Scientist: A phenylalanine on a helix, flanked by an aspartate and a tyrosine, marks this site on molybdenum cofactor biosynthesis protein D from Deferribacter.

The target sequence is: MIKVKAFADLTKYISKDGKFETFFDNQGKSVRVKDIVDFYNIPLNDIKIILVNGKDASLETEVNDNDTVTFFSPVGGG

The starting nanobody is: QVQLVESGGGLVQAGDSLRLSCAASGRTSSLSGMAWFRQAPGKEREFVAAISFSLGLTYYADSVRGRFTISKDNAKNTVNLRMNSLKSEDTAIYYCAATDGFRRGGPYPEESYDYWGQGTQVTVSS

Here is the predicted structure of the unmutated complex.
């Protein structure tokens, strides 16, 4: 399982009940961040920051079983 | 504007095999995956199997794992459910479902699916 976290306006893409995290069942396989984005159909323009295990990542970053991927939206204000 | 049509249901005996098909038509290019759910009399509708189109990953309820196989036809927006070693508890209306994205907690919840077929009856007699 890969833990997927999404904050602010992105939470709605991974959860209906307002939870900011879910588990992506990767069936024990390595995937790319892009594959997770495509699975949930998260609009790319809504993603500002991607972290994998707390480190800066990109759409091409490999994500392994038991990793955590976090998505942050472009926060207003600034 | 996706229409789903199930086929292949029927009456079979315990231990038999049956193959369900679901054809998707309309604006299908945006679909991210498809699934089968079932509803037995007096029970809530439950997840059976799902397939992610982009990843090719397949998902199964524990009650059907090892007996049922979901697959997608490579050239078509058709998804099949091969059901082996059928049991009386598999008796249900089987619904095909499709989604533009597994946004509501992944492939398992009904809420992840935007489009639904009308269902096909599978009856397993002993």
């Amino acid at each position: 399982m890969i833990k997927v976290k999404a904050f602010a306006d992105l939470t709605k893409y991974i959860s209906k009940d307002g939870k900011f995290e879910t588990f992506f069942d990767n069936q024990g396989k390595s995937v790319r961040v892009k594959d997770i984005v495509d699975f949930y159909n998260i609009p790319l323009n809504d993603i500002k920051i991607i972290l994998v295990n707390g480190k800066d990542a990109s759409l091409e970053t490999e994500v392994n079983d038991n990793d955590t991927v976090t998505f942050f939206s472009p926060v207003g204000g600034g | 504007q996706v229409q789903l049509v199930e086929s292949g249901g029927g009456l079979v005996q315990a231990g038999d095999s049956l193959r369900l098909s679901c054809a998707a038509s309309g604006r299908t290019s945006s679909l991210s995956g498809m699934a089968w759910f079932r509803q037995a009399p007096g029970k809530e509708r439950e997840f059976v199997a799902a397939i992610s189109f982009s990843l090719g990953l397949t998902y199964y309820a524990d009650s059907v794992r090892g007996r049922f196989t979901i697959s997608k036809d490579n050239a078509k927006n058709t998804v099949n459910l091969r059901m082996n070693s059928l049991k009386s508890e598999d008796t249900a209306i089987y619904y095909c479902a499709a989604t533009d994205g597994f946004r509501r907690g992944g492939p398992y919840p009904e809420e992840s699916y935007d489009y639904w077929g009308q269902g096909t009856q599978v009856t397993v007699s002993s």

What does the nanobody touch there?

Colleague: That phenylalanine is the target's F39. The binder's CDR2 lies against it and the nearby D25 to K29 loop, while CDR3 reaches F39, Y40, N41 and the stretch from Y13 to K16. Numbering is sequential along each chain, with no antibody scheme. All structures and outcomes here are computed, and none has experimental support.

Scientist: The first trial is S52F, in the binder's CDR2. The serine rests against the target's F39. What happens?

Colleague: Predicted affinity increases, making this the running best. F52 touches both D38 and F39 on the target, although the binder's L55 loses contact with the target's F24. The ring probably covers more of the helix than serine can.

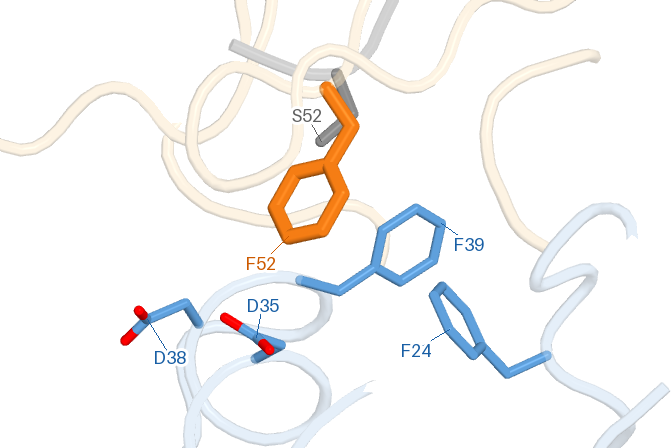
S52F near the target's F24, D35, D38 and F39, with the old side chain gray, the new one orange and target residues blue. These views use one predicted model apiece and draw its polar contacts as dashes; some don't hold up in repeat predictions, and the text doesn't count them.

Scientist: And S32R, in CDR1, where the serine hydrogen-bonds to the backbone of the target's D38?

Colleague: It is predicted to stabilize the complex and is carried forward. Arginine keeps that bond, forms a salt bridge with D38 and hydrogen-bonds to the target's N41, lying against both. Its length and positive charge seem well matched to this acidic, polar spot.

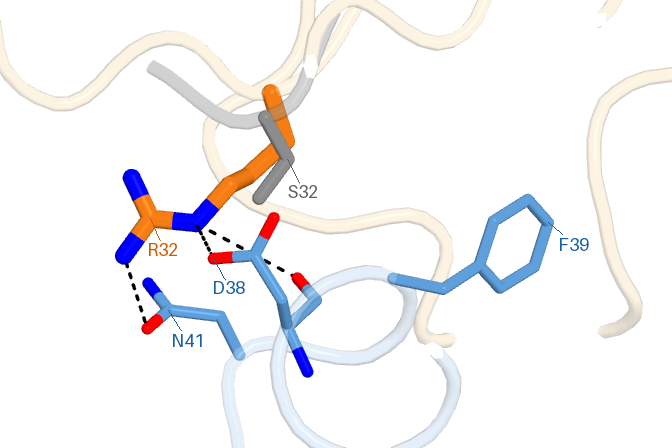
S32R with the target's D38, F39 and N41.

Scientist: What about R32S+F52S+G105R? That restores both serines at the D38 and F39 patch and replaces a CDR3 glycine that grazes the target's I14 and T22.

Colleague: It underperforms badly in silico, with no reliable binding pose. Undoing the earlier gains presumably hurts. Still, the starting design docks with both serines, which casts suspicion on G105R too: arginine may not fit where glycine does.

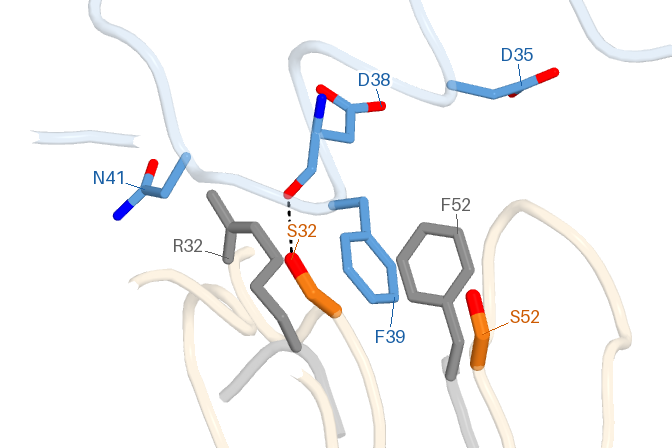
R32S+F52S beside the target's D35, D38, F39 and N41.

Scientist: Take F102G, in CDR3. The phenylalanine lies against the target's F39, and their backbones share a hydrogen bond.

Colleague: Predicted affinity decreases sharply, and no convincing complex emerges. Glycine could still make the backbone bond in principle, so the likely costs are the missing ring and a floppier loop.

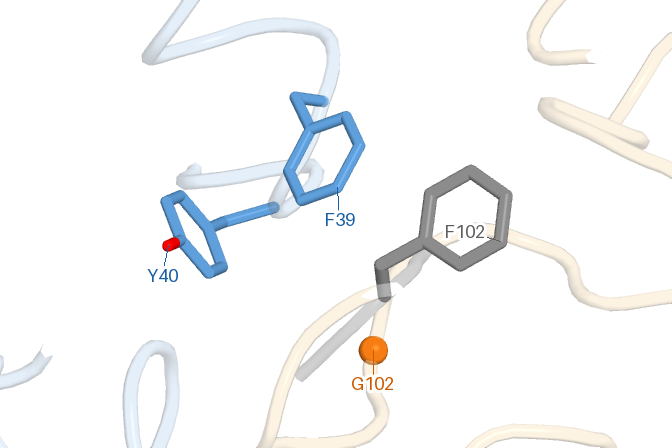
F102G, overlaid on the earlier pose, with the target's F39 and Y40.

Scientist: How does G101Q+P107L fare? Both are in CDR3, where the glycine brushes the target's F39, Y40 and N41, and the proline only skims F39.

Colleague: It is a far poorer predicted binder, with no dependable placement. Glutamine may crowd the helix, or losing glycine and proline may reshape the loop. The two edits can't be separated here.

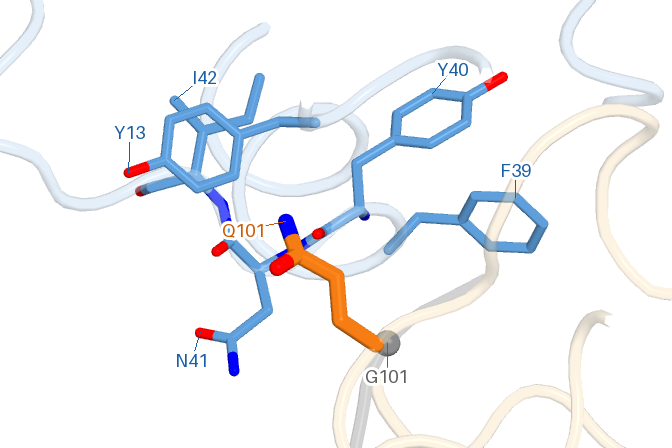
G101Q, overlaid on the earlier pose, near the target's F39, Y40 and N41.

Scientist: Then F52N, replacing the ring that covers the target's D38 and F39?

Colleague: That is predicted to diminish binding. Asparagine still touches F39 but loses D38, much like the original serine. Both comparisons suggest that a large ring suits this position better than a small polar group.

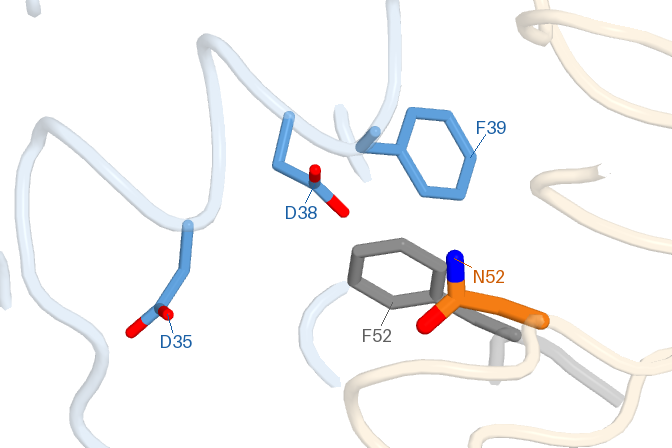
F52N with the target's D35, D38 and F39.

Scientist: Consider Y59L+R103K. In CDR2, Y59 touches the target's D25 and Q27 and hydrogen-bonds to the D25 backbone. In CDR3, R103 contacts the target's Y13, Y40 and N41 and bonds to the backbones of S15, Y40 and N41.

Colleague: The pair is predicted to destabilize the complex severely, leaving its geometry uncertain. Leucine has no hydroxyl, and lysine keeps the charge but lacks arginine's flat, branched set of hydrogen-bond donors. Either loss could be responsible.

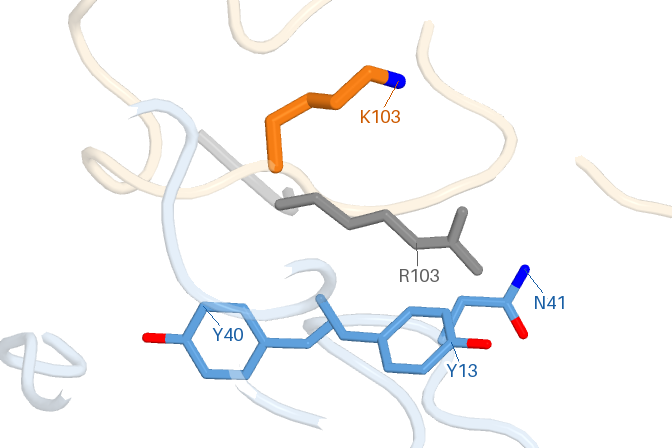
R103K, overlaid on the earlier pose, with the target's Y13, Y40 and N41.

Scientist: What of S54K+L55N+P107F? In CDR2, S54 hardly reaches the target's D35 and D38, and L55 sits against its V31 and D35. P107 still skims F39.

Colleague: Predicted affinity decreases steeply, and there is no trustworthy pose to inspect. Putting polar asparagine against the hydrophobic V31 is one plausible cost, but this trial can't single out an edit.

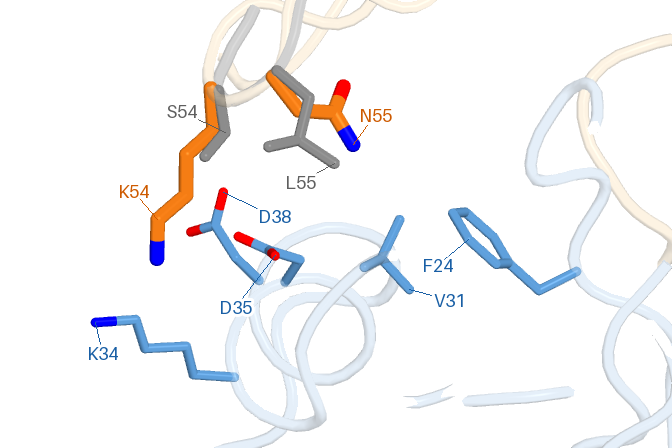
L55N+S54K, overlaid on the earlier pose, near the target's V31, D35 and D38.

Scientist: And G101L+F102N+G106A, all in CDR3? Both glycines lightly touch the target's F39, G101 also brushes Y40 and N41, and F102 has its ring contact and backbone bond with F39.

Colleague: This underperforms by a wide margin in silico and has no clear docking position. Losing the ring would fit the F102G result, though new side chains on the glycines could also strain the loop.

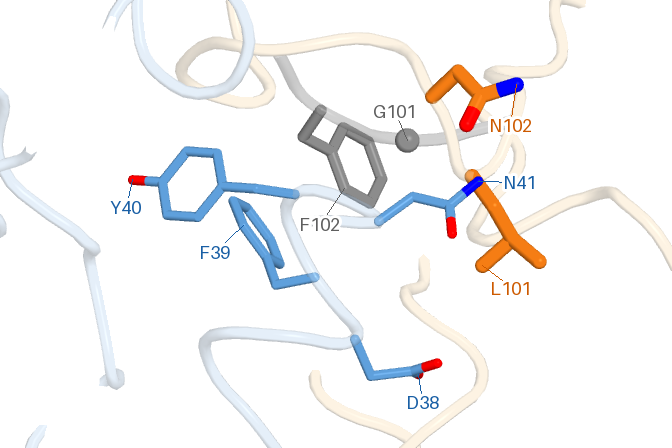
F102N+G101L, overlaid on the earlier pose, with the target's D38, F39, Y40 and N41.

Scientist: Now R32F. The arginine has its salt bridge to the target's D38 and hydrogen bonds to N41 and the D38 backbone.

Colleague: The edit is predicted to diminish binding greatly. Phenylalanine touches D38 but makes none of those polar interactions. The binder's R103 also loses its contact with the target's Y13 and its bond to the N41 backbone. Bulk alone evidently can't replace charge and hydrogen bonding here.

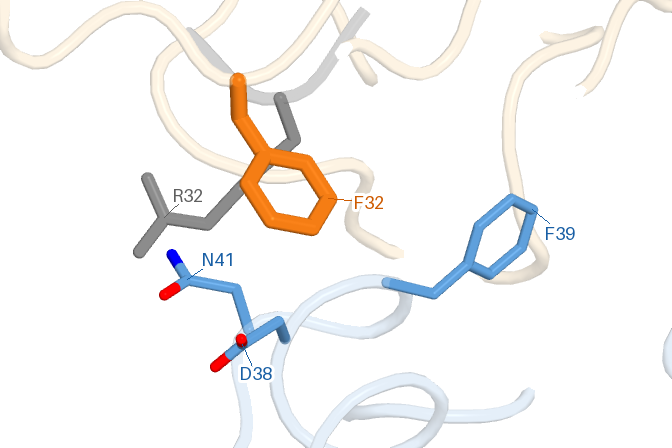
R32F beside the target's D38, F39 and N41.

Scientist: How about F52R+R103N? F52 covers the target's D38 and F39, while R103 spans Y13, S15, Y40 and N41.

Colleague: The result is a much poorer predicted binder whose pose is unresolved. Arginine puts a charge where a ring meets F39, and asparagine is probably too short to span R103's partners. Their shares of the loss are unknown.

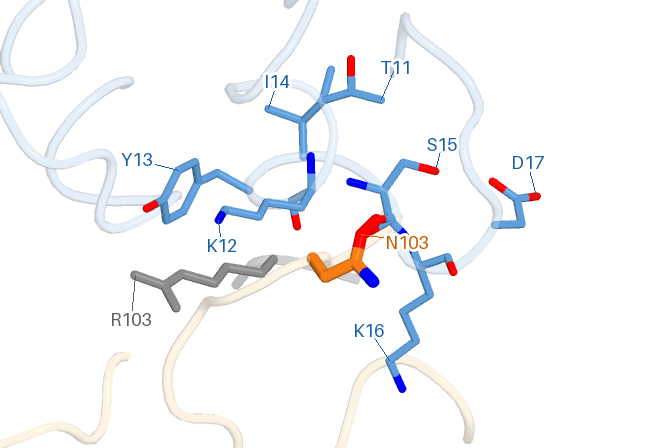
R103N near the target's Y13, I14, S15 and K16.

Scientist: Next is L57M+P107Y. The CDR2 leucine rests on the target's N26, Q27 and K29, and the proline has its faint contact with F39.

Colleague: Together they outperform the running best in silico and replace it. M57 keeps N26 and K29 but loses Q27, Y107 just brushes the target's D25 and F39, and the binder's F52 gains contact with the target's F24. These modest shifts don't clearly explain the gain. They do show that proline isn't essential at 107.

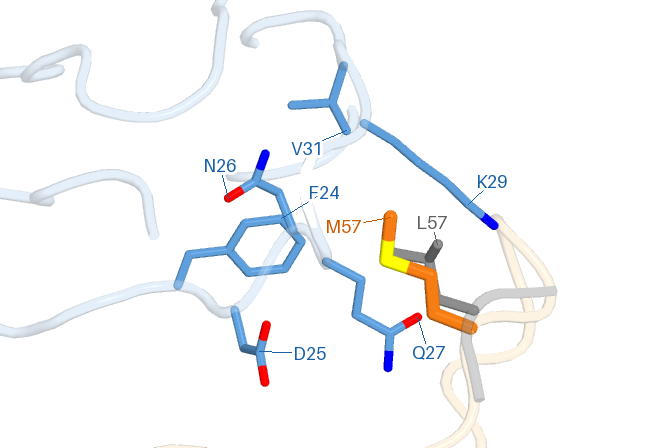
L57M with the target's N26, Q27 and K29.

Scientist: What does F102V do, replacing the ring against the target's F39 with a smaller hydrophobic group?

Colleague: It is predicted to destabilize the complex heavily, and no credible pose remains. With glycine and valine each faring badly as single edits, the position seems to need phenylalanine's reach or flat aromatic face.

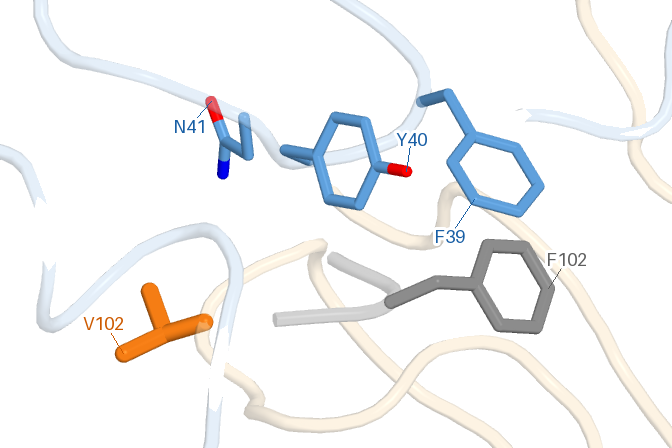
F102V, overlaid on the earlier pose, near the target's F39, Y40 and N41.

Scientist: And S54K+D100L+R104Y? S54 is at the fringe of the target's D35 and D38. In CDR3, D100 bonds through its backbone to the target's N41, and R104 lies against the target's K16.

Colleague: The combination is predicted to boost binding and becomes the running best. K54 contacts both aspartates and forms a salt bridge with D35. L100 keeps the backbone bond, and Y104 stays against K16 without a competing positive charge. Meanwhile, the binder's F52 loses F24 and its R103 no longer lies against N41. Better charge matching is a plausible reason, though no edit is isolated. S54K's presence here also suggests that the earlier S54K+L55N+P107F loss owes more to its companions.

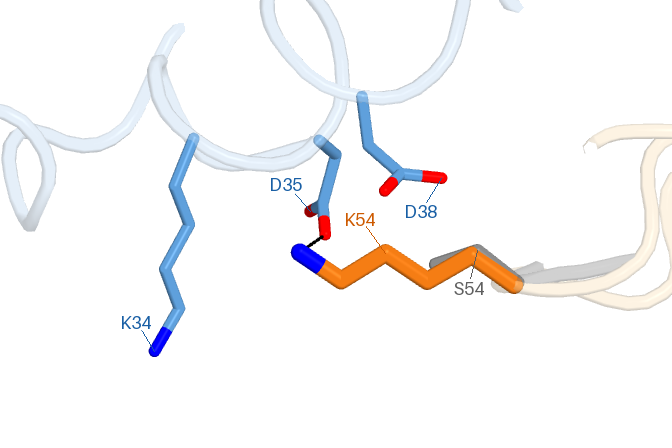
S54K with the target's K34, D35 and D38.

Scientist: What about K54Y+G101W? The lysine pairs with the target's D35 and touches D38, and the glycine brushes F39, Y40 and N41.

Colleague: Predicted affinity decreases drastically, and the binder has no well-defined placement. Tyrosine can't form the salt bridge, and tryptophan may be too big. Every tested replacement of G101 accompanies a large loss, but always alongside other edits.

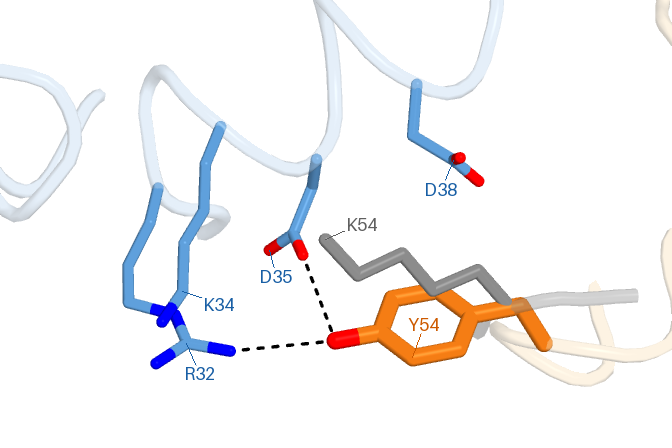
K54Y near the target's K34, D35 and D38.

Scientist: And L55Y, where the leucine sits against the target's V31 and D35?

Colleague: It is a far poorer predicted binder, so the running best stands. Y55 keeps both contacts and adds hydrogen bonds to D35 and, through its backbone, the target's K29. The binder's M57, Y59 and Y104 gain contacts with the target's Q27, F39 and Y13, respectively. However, the binder's R32 loses its whole hold on D38, salt bridge included. The larger ring may shift the binder, trading an important anchor for less useful contacts.

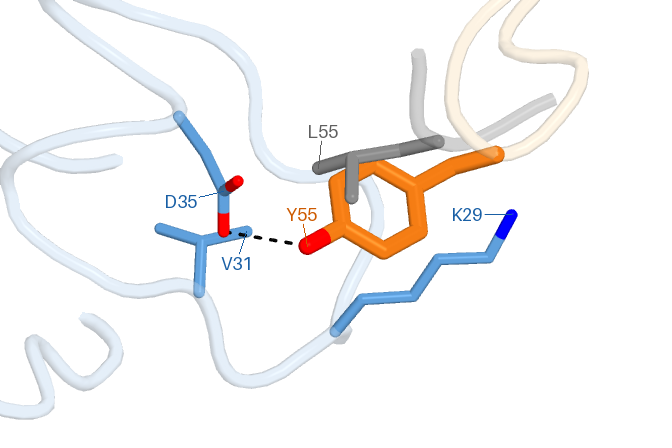
L55Y with the target's K29, V31 and D35.

Scientist: Which design is best overall?

Colleague: The one carrying S32R+S52F+S54K+L57M+D100L+R104Y+P107Y. It is a far better predicted binder than the start, with a confidently modelled interface in which the binder's T58 and Y107 also hydrogen-bond to the target's Q27 and D25, respectively.

Its sequence is: QVQLVESGGGLVQAGDSLRLSCAASGRTSSLRGMAWFRQAPGKEREFVAAIFFKLGMTYYADSVRGRFTISKDNAKNTVNLRMNSLKSEDTAIYYCAATLGFRYGGYYPEESYDYWGQGTQVTVSS

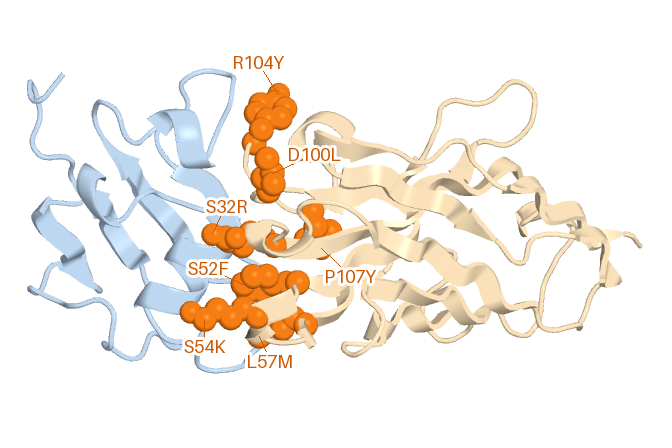
The whole final complex, with the target pale blue, the binder pale orange and side chains that differ from the start as orange spheres.

Scientist: So what does this target want from a binder?

Colleague: The predictions favor phenylalanines at binder positions 52 and 102 against the target's F39, and arginine at 32 to engage its D38 and N41. They also favor leucine at 55 against the target's V31. On evidence from combined edits only, they support lysine at 54 beside the target's D35, a neutral residue at 104 beside its K16, and keeping the binder's Y59 and R103 for their hydrogen bonds to the target backbone.

They argue against shrinking either phenylalanine, putting a ring at 32 or 55 and, more tentatively, replacing the CDR3 glycines. Extra contacts appear to be a poor trade if they cost the binder its hold on the target's D38.